The target, an NlpC/P60 domain-containing protein: MLLTLTGANFASATDLRKPYNWAIQSAKKDASPLHVKRVIKRAHTLLGIPYLWGGMSLEKGFDCSGMLVYLFKHEANIHIPRTTAAMLGADLKKVARHALQPGDAVFFITNSGSRSNHVGLYIGDNRFIHAPRAGKTIRIDSLDNAYWKKNYTTARRF

The starting design, an 84-residue minibinder: MTEEERRRERRALFEELMRELAEEMVAVFGAKGRDIDEDPEYLRIFDAMHEADDKLDGMTLEEMLERVNEIYEIFLEAKRRREQ

Predicted complex (target, then binder):
Amino acid sequence: MLLTLTGANFASATDLRKPYNWAIQSAKKDASPLHVKRVIKRAHTLLGIPYLWGGMSLEKGFDCSGMLVYLFKHEANIHIPRTTAAMLGADLKKVARHALQPGDAVFFITNSGSRSNHVGLYIGDNRFIHAPRAGKTIRIDSLDNAYWKKNYTTARRF
Amino acid sequence: MTEEERRRERRALFEELMRELAEEMVAVFGAKGRDIDEDPEYLRIFDAMHEADDKLDGMTLEEMLERVNEIYEIFLEAKRRREQ
């Protein structure tokens, strides 16, 4: 099913089968990277999987950062740091709250913590997918919800 | 044994202990269908587990075991208060 035709794309007159500007317009319409689309699609299939401390697998479950590690490794072949703290300390692009895009990691301070200790995957429309805590399952929550809005700290792009 | 091997063993043991603690916490705080999202004692203990995880690489094995025991004692005290 998945075809990868990533050969060199030469914009010469002999290579164009359609009006010259068709290819330019088509490239502009697809702003989202393909790997981000795969990550988001896979993330939705994880809904309902139980939280597991230290978890990084479908078979056993995920913790908050382990879900992101799994998704980016399997759908994007991108290695991201295993823990929330390591992700925040890494040299990753900071993303402003108003500039969030699907695929960004969103961070929170939960409970009475003094630093960001929770992470989720932004999926657009002020929503994110995350593994919230032991006894719960992977679910969608909203950045407009009072608790998550109050506790939101920062975001990063991979 | 190398430093990397010791770190790997400490992390594996820590994860196992945290999984066991989390199972006990869910059983106690989630009993009778109660919602752990609304239980501040559950959330406080869970936060302490994360704080320990963040500091793990800077701990010796003995320090790690002491910290885990401290967290477990906090859980046991919360369990006792809850059963009164």

The site was built mostly from target loops. On one side, target Trp53 was surrounded by the binder's Phe14, Met18 and Arg19 from helix 1 and Phe46, Met49, His50 and Asp53 from helix 2. On the other, the target loop from Arg133 to Lys136 met the binder's Val26, Tyr42 and Leu43, along with an acidic loop between those helices. All structures and binding changes described here were computed by a predictive model rather than measured at the bench.

## Candidate 1: Met49→Glu

Per the model, binding after Met49→Glu moved sharply downward relative to the start. Met49, on the binder's helix 2, had rested against target Trp53, and with glutamate there the binder could not be placed reliably. A flexible, nonpolar methionine suits an indole ring, whereas a carboxylate would presumably lose water there with little in return. The start remained the working design.

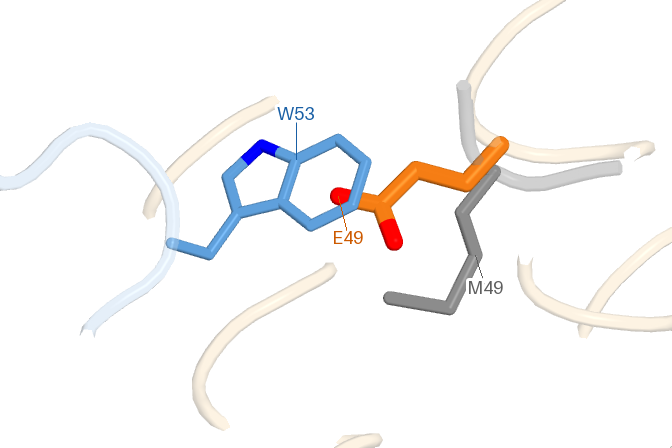
Met49→Glu overlaid on the earlier pose beside target Trp53, with the old side chain gray, the new one orange and the target blue. Throughout, dashed lines are the polar contacts of just the one model drawn; the text counts only contacts that most of the models share.

## Candidate 2: Val26→Ile/Leu43→Glu

In terms of predicted binding, Val26→Ile/Leu43→Glu was a long step backward from the working design. Val26 in binder helix 1 had touched target Ala134 and Gly135, while Leu43 in helix 2 lay against target Asn111 and Arg133. No dependable complex emerged. Crowding at position 26 or lost nonpolar contact at 43 could have been responsible, and this pair could not separate them.

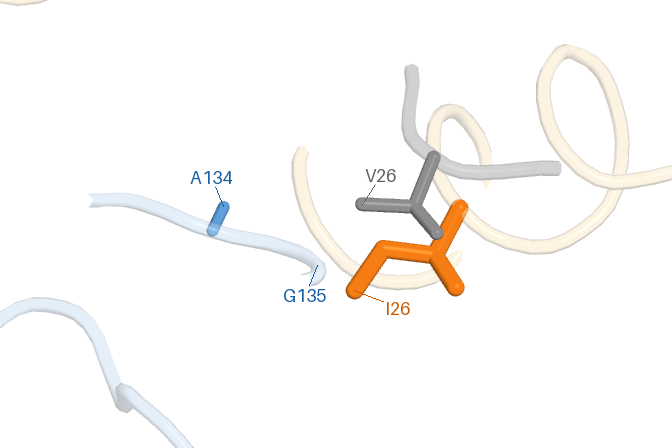
Val26→Ile with target Ala134 and Gly135.

## Candidate 3: Phe46→Gln

With Phe46→Gln in place, the modelled binder appeared to fall far short of the working design. The phenyl ring on helix 2 had spanned both halves of the site, touching target Tyr51, Trp53 and Arg133. The variant's position was uncertain, but a polar amide is probably a poor substitute for a flat surface among those side chains.

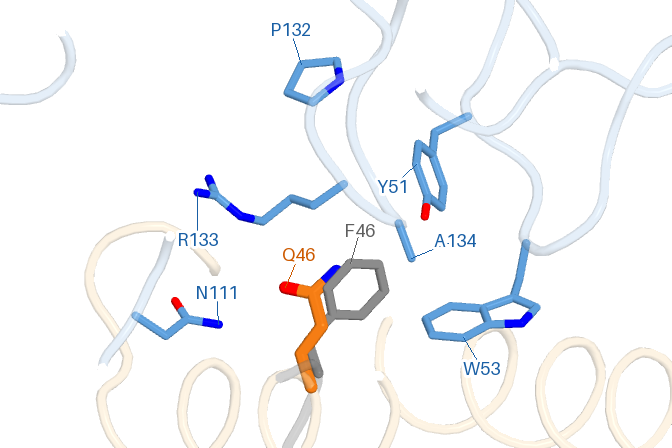
Phe46→Gln among target residues including Tyr51, Trp53 and Arg133.

## Candidate 4: Phe46→Ser

The Phe46→Ser variant was predicted to bind the target much worse than the working design. It too lacked a well-defined binding mode. Serine is small and polar, so it probably left unfilled the space between target Tyr51, Trp53 and Arg133.

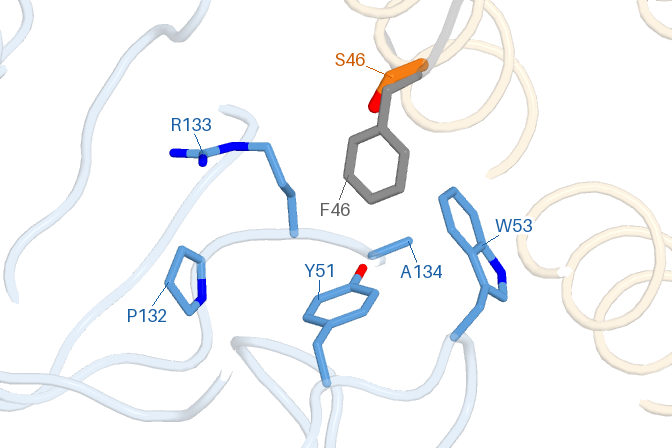
Phe46→Ser with target Tyr51, Trp53 and Pro132 through Ala134.

## Candidate 5: Tyr42→Trp

As far as computed binding went, Tyr42→Trp was highly detrimental. Tyr42, on binder helix 2, had leaned on target Arg133 and hydrogen-bonded to the backbone of target Ala134. Tryptophan gave no trustworthy arrangement. Although aromatic, it is bulkier and lacks the hydroxyl, so it may have been unable to do both jobs.

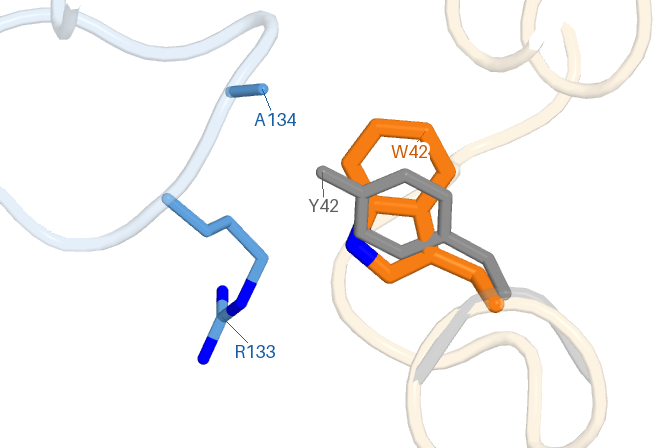
Tyr42→Trp overlaid on the earlier pose, with target Arg133 and Ala134.

## Candidate 6: Phe46→Tyr

Modelled binding after Phe46→Tyr moved downward from the working design, though less steeply than with glutamine or serine. The complex was again poorly defined. Keeping a ring may have preserved some fit with target Tyr51, Trp53 and Arg133, while the added hydroxyl perhaps lacked room or a partner.

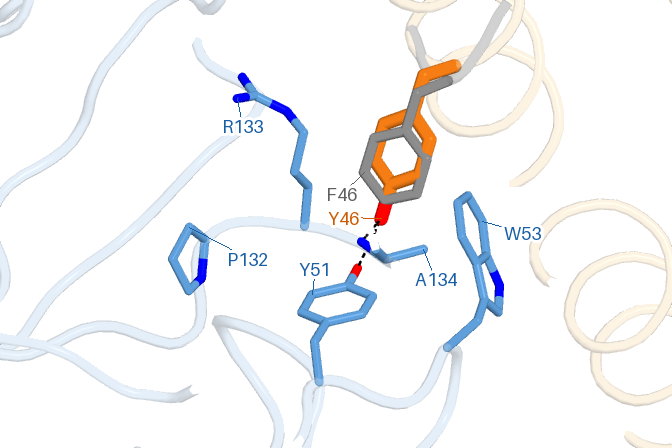
Phe46→Tyr amid target Tyr51, Trp53, Pro132, Arg133 and Ala134.

## Candidate 7: Asp53→Trp

For predicted binding, the binder mutation Asp53→Trp was a major setback from the working design. This helix 2 aspartate had bordered the target's Trp53, which happens to share its number. The model could not settle on a placement for the variant, possibly because another indole crowded the binder side chains already gathered there.

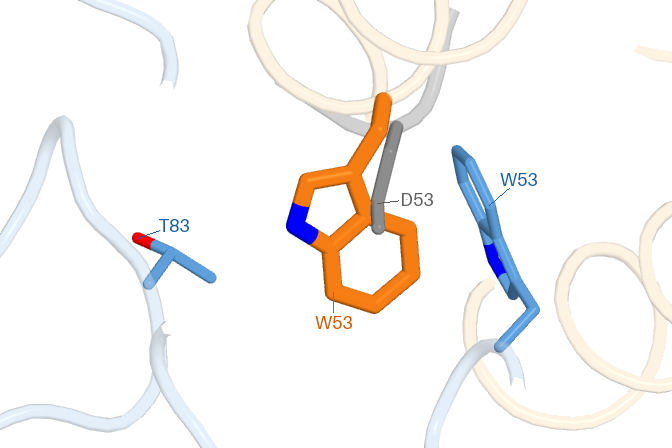
The binder's Asp53→Trp near the target's Trp53 and Thr83.

## Candidate 8: Met18→Arg/Met49→Gln

Carrying Met18→Arg/Met49→Gln, the binder was expected to underperform the working design badly. The methionines had flanked target Trp53 from helices 1 and 2, and without them no convincing complex formed. Charged and polar replacements plausibly spoiled the ring's greasy surroundings, though neither could be blamed individually.

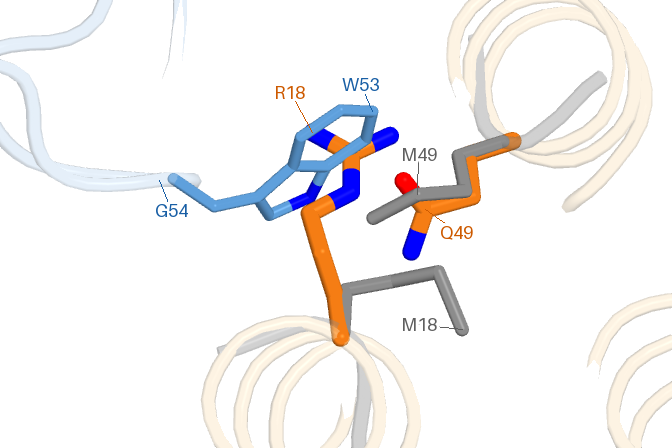
Met18→Arg/Met49→Gln overlaid on the earlier pose, with target Trp53 and Gly54.

## Candidate 9: Asn69→Arg

The Asn69→Arg variant bound the target better than the working design, according to the prediction. Position 69 lay on binder helix 3, and neither residue kept up any contact with the target, so the interface did not explain the gain. Arginine favors helices more than asparagine does, which makes a steadier fold one possibility. This variant became the working design.

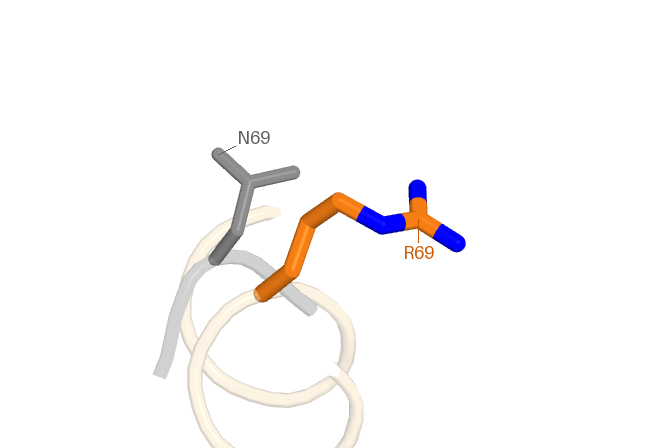
Asn69→Arg, with no target residue near enough to be drawn.

## Candidate 10: Ala22→Trp/Asp37→Phe

Where modelled binding was concerned, Ala22→Trp/Asp37→Phe was severely harmful. Binder Ala22 had only grazed target Ala134, but Asp37, in the binder's loop, had formed salt bridges with target Arg133, Lys136 and Arg139. The variant had no reliable placement. Phenylalanine cannot pair with that basic cluster, and tryptophan may have been too large at 22, so either or both could have contributed.

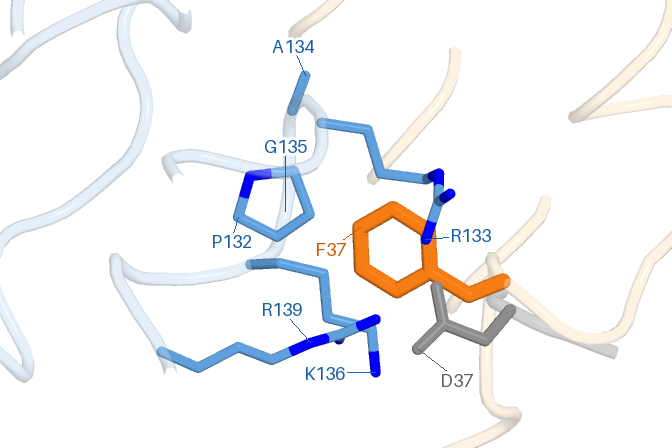
Asp37→Phe overlaid on the earlier pose, with target Pro132 through Lys136 and Arg139.

## Candidate 11: Leu43→Lys

After Leu43→Lys, computed binding dropped far below that of the working design. In that design, Leu43 on helix 2 lay along target Arg133, whereas with lysine the binding mode was unresolved. Exchanging a branched nonpolar side chain for a charged one likely cost packing, and repulsion from the arginine may have added to it.

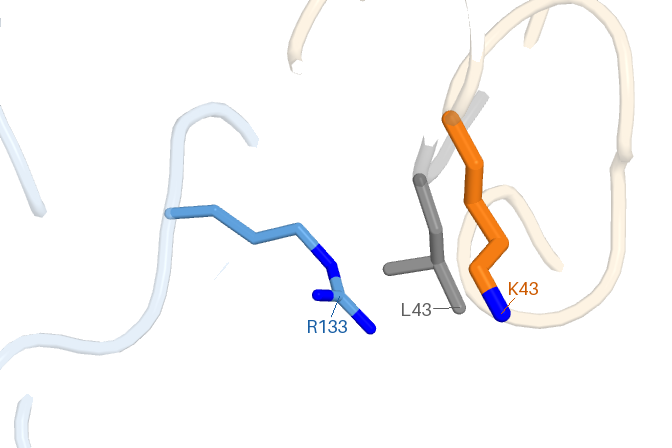
Leu43→Lys beside target Arg133.

## Candidate 12: Ala22→Leu/His50→Ser

In terms of expected binding, Ala22→Leu/His50→Ser was a large retreat from the working design. Binder Ala22 on helix 1 had just reached target Ala134, and binder His50 on helix 2 had sat against target Trp53. The new complex was too uncertain to read. Added bulk at 22 and a missing ring at 50 were both plausible causes.

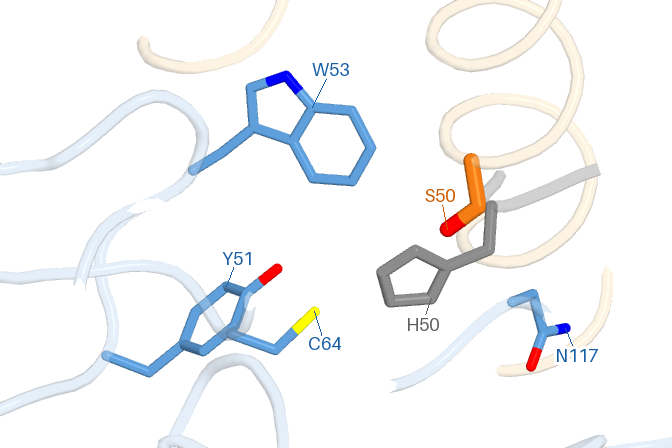
His50→Ser with target Tyr51, Trp53, Cys64 and Asn117.

## Candidate 13: Asp47→Ser

With Asp47→Ser in place, the binder appeared in the model to trail the working design. There, the helix 2 aspartate had touched and hydrogen-bonded to target Thr110. Serine instead met target Asn111 and bonded to its backbone. That exchange did not clearly explain the loss, although the carboxylate's reach or charge may have suited this polar edge better.

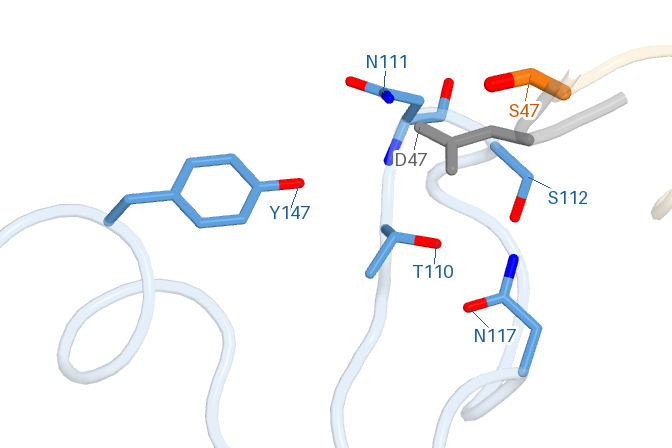
Asp47→Ser with target Thr110, Asn111, Ser112, Asn117 and Tyr147.

## Candidate 14: Leu43→Glu

The Leu43→Glu variant was computed to bind far worse than the working design. One might have expected a salt bridge to target Arg133, but no credible complex appeared. Since both charges fared badly, leucine's nonpolar contact with that arginine was probably what mattered. This mutation may also have sufficed to sink candidate 2, leaving the effect of Val26→Ile unknown.

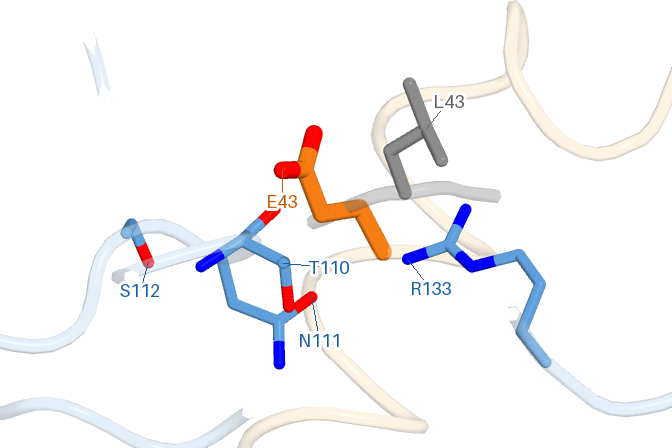
Leu43→Glu with target Thr110, Asn111, Ser112 and Arg133.

## Candidate 15: Glu15→Thr/Ala48→Leu

As far as predicted binding went, Glu15→Thr/Ala48→Leu was strongly beneficial. On binder helix 1, threonine only brushed target Trp53 and Gly54, as glutamate had in the working design. On helix 2, neither residue at 48 made lasting contact with the target. The contacts thus offered no explanation. Leucine might have firmed up the binder's own packing, but neither mutation was tested alone. Both joined Arg69 in the working design.

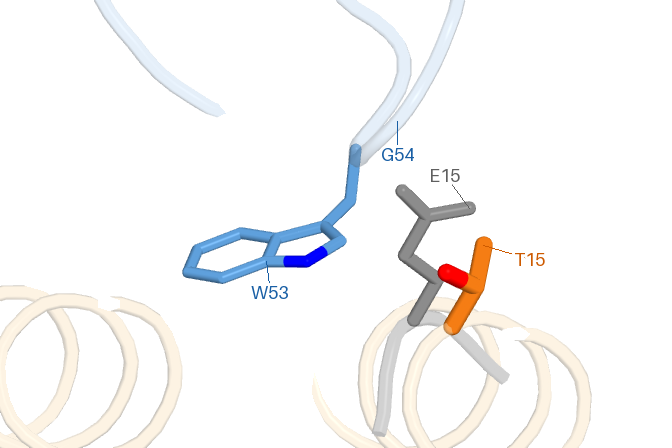
Glu15→Thr near target Trp53 and Gly54.

## Candidate 16: Val26→Ala

Per the model, Val26→Ala sent binding steeply downward from the new working design. Valine on helix 1 had covered target Ala134 and Gly135, whereas alanine reached only Ala134. Binder Ile36 picked up a contact with target Arg133, evidently without making up the difference. This stretch of target offers little side chain of its own, so the binder probably had to supply the bulk.

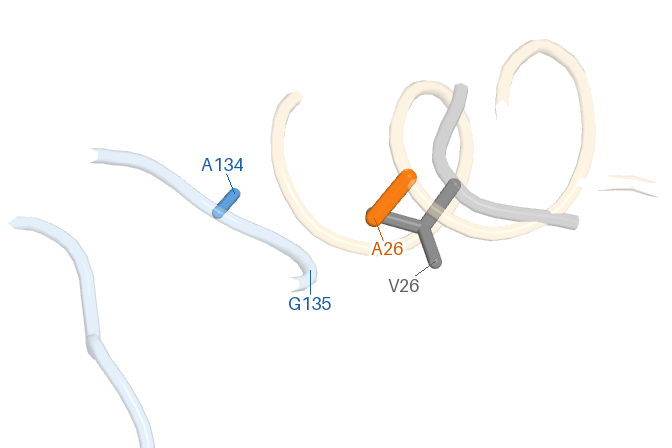
Val26→Ala facing target Ala134 and Gly135.

## Candidate 17: Tyr42→Asn

In modelled binding, Tyr42→Asn was a big step down from the working design. Asparagine scarcely reached target Arg133, and the hydrogen bond to the backbone of target Ala134 was gone. Taken with the tryptophan result, this suggested that the position depended on tyrosine's particular shape, a ring that holds a hydroxyl at a suitable distance.

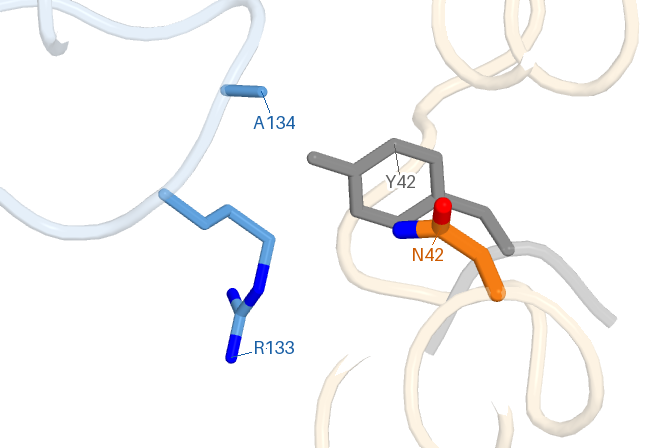
Tyr42→Asn with target Arg133 and Ala134.

## Candidate 18: Phe46→Trp

With Phe46→Trp in place, the binder was predicted to outbind the working design. Tryptophan touched target Tyr51, Trp53, Arg133 and Ala134, the same partners phenylalanine had in that design. The broader ring presumably filled the space more fully. A preference for a large, mostly nonpolar aromatic surface would also fit the losses with glutamine, serine and hydroxyl-tipped tyrosine. The mutation was kept.

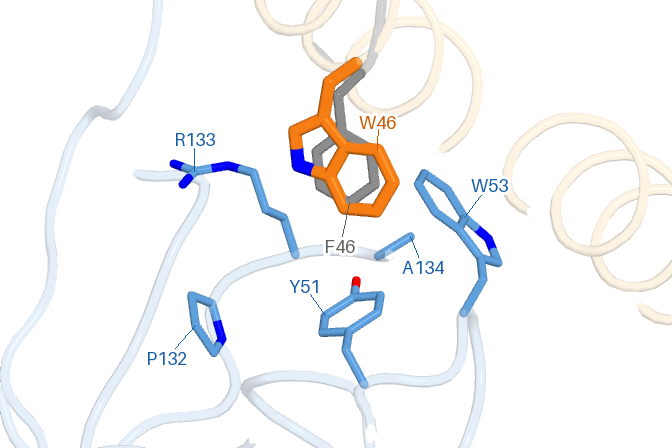
Phe46→Trp among target Tyr51, Trp53, Pro132, Arg133 and Ala134.

## The final design and the target's preferences

Candidate 18 ranked highest, carrying Glu15→Thr/Phe46→Trp/Ala48→Leu/Asn69→Arg, and its predicted binding was far better than the start's, with a confidently modelled interface.

Its sequence: MTEEERRRERRALFTELMRELAEEMVAVFGAKGRDIDEDPEYLRIWDLMHEADDKLDGMTLEEMLERVREIYEIFLEAKRRREQ

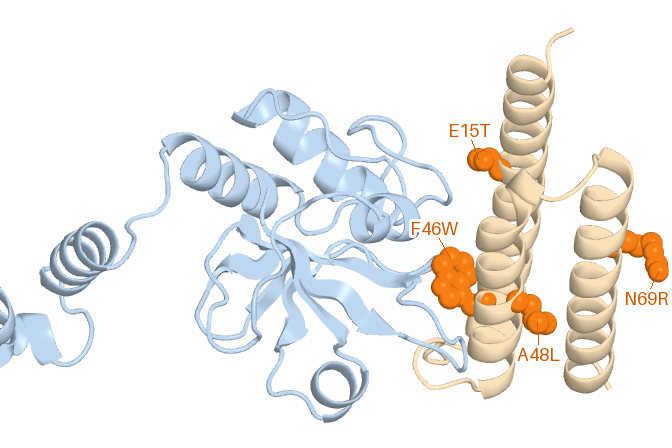
The whole final complex, with the target pale blue, the binder pale orange and the side chains that differ from the start as orange spheres.

The predictions favored a largely nonpolar enclosure for target Trp53, formed by binder Phe14, Met18, Trp46, Met49 and His50 and edged by binder Arg19 and Asp53. Binder position 46 linked this enclosure to the other target loop and did best with tryptophan, followed by phenylalanine.

Along that loop, the favored binder had valine at 26 against target Ala134 and Gly135, and tyrosine at 42 and leucine at 43 against target Arg133. It retained Asp35 and Asp37 opposite the target's basic residues, although neither was tested alone, and aspartate outranked serine at 47. Binder Arg69 and the Thr15/Leu48 pair helped with little or no target contact, so positions outside the main interface also deserve attention.

The predictions argued against giving the binder a charge at 43, glutamate at 49, a small or polar-tipped side chain at 46, alanine at 26, asparagine at 42, or tryptophan at 42 or 53. Extra bulk at 22, arginine at 18, phenylalanine at 37 and serine at 50 also looked best avoided, though that evidence came only from paired mutations.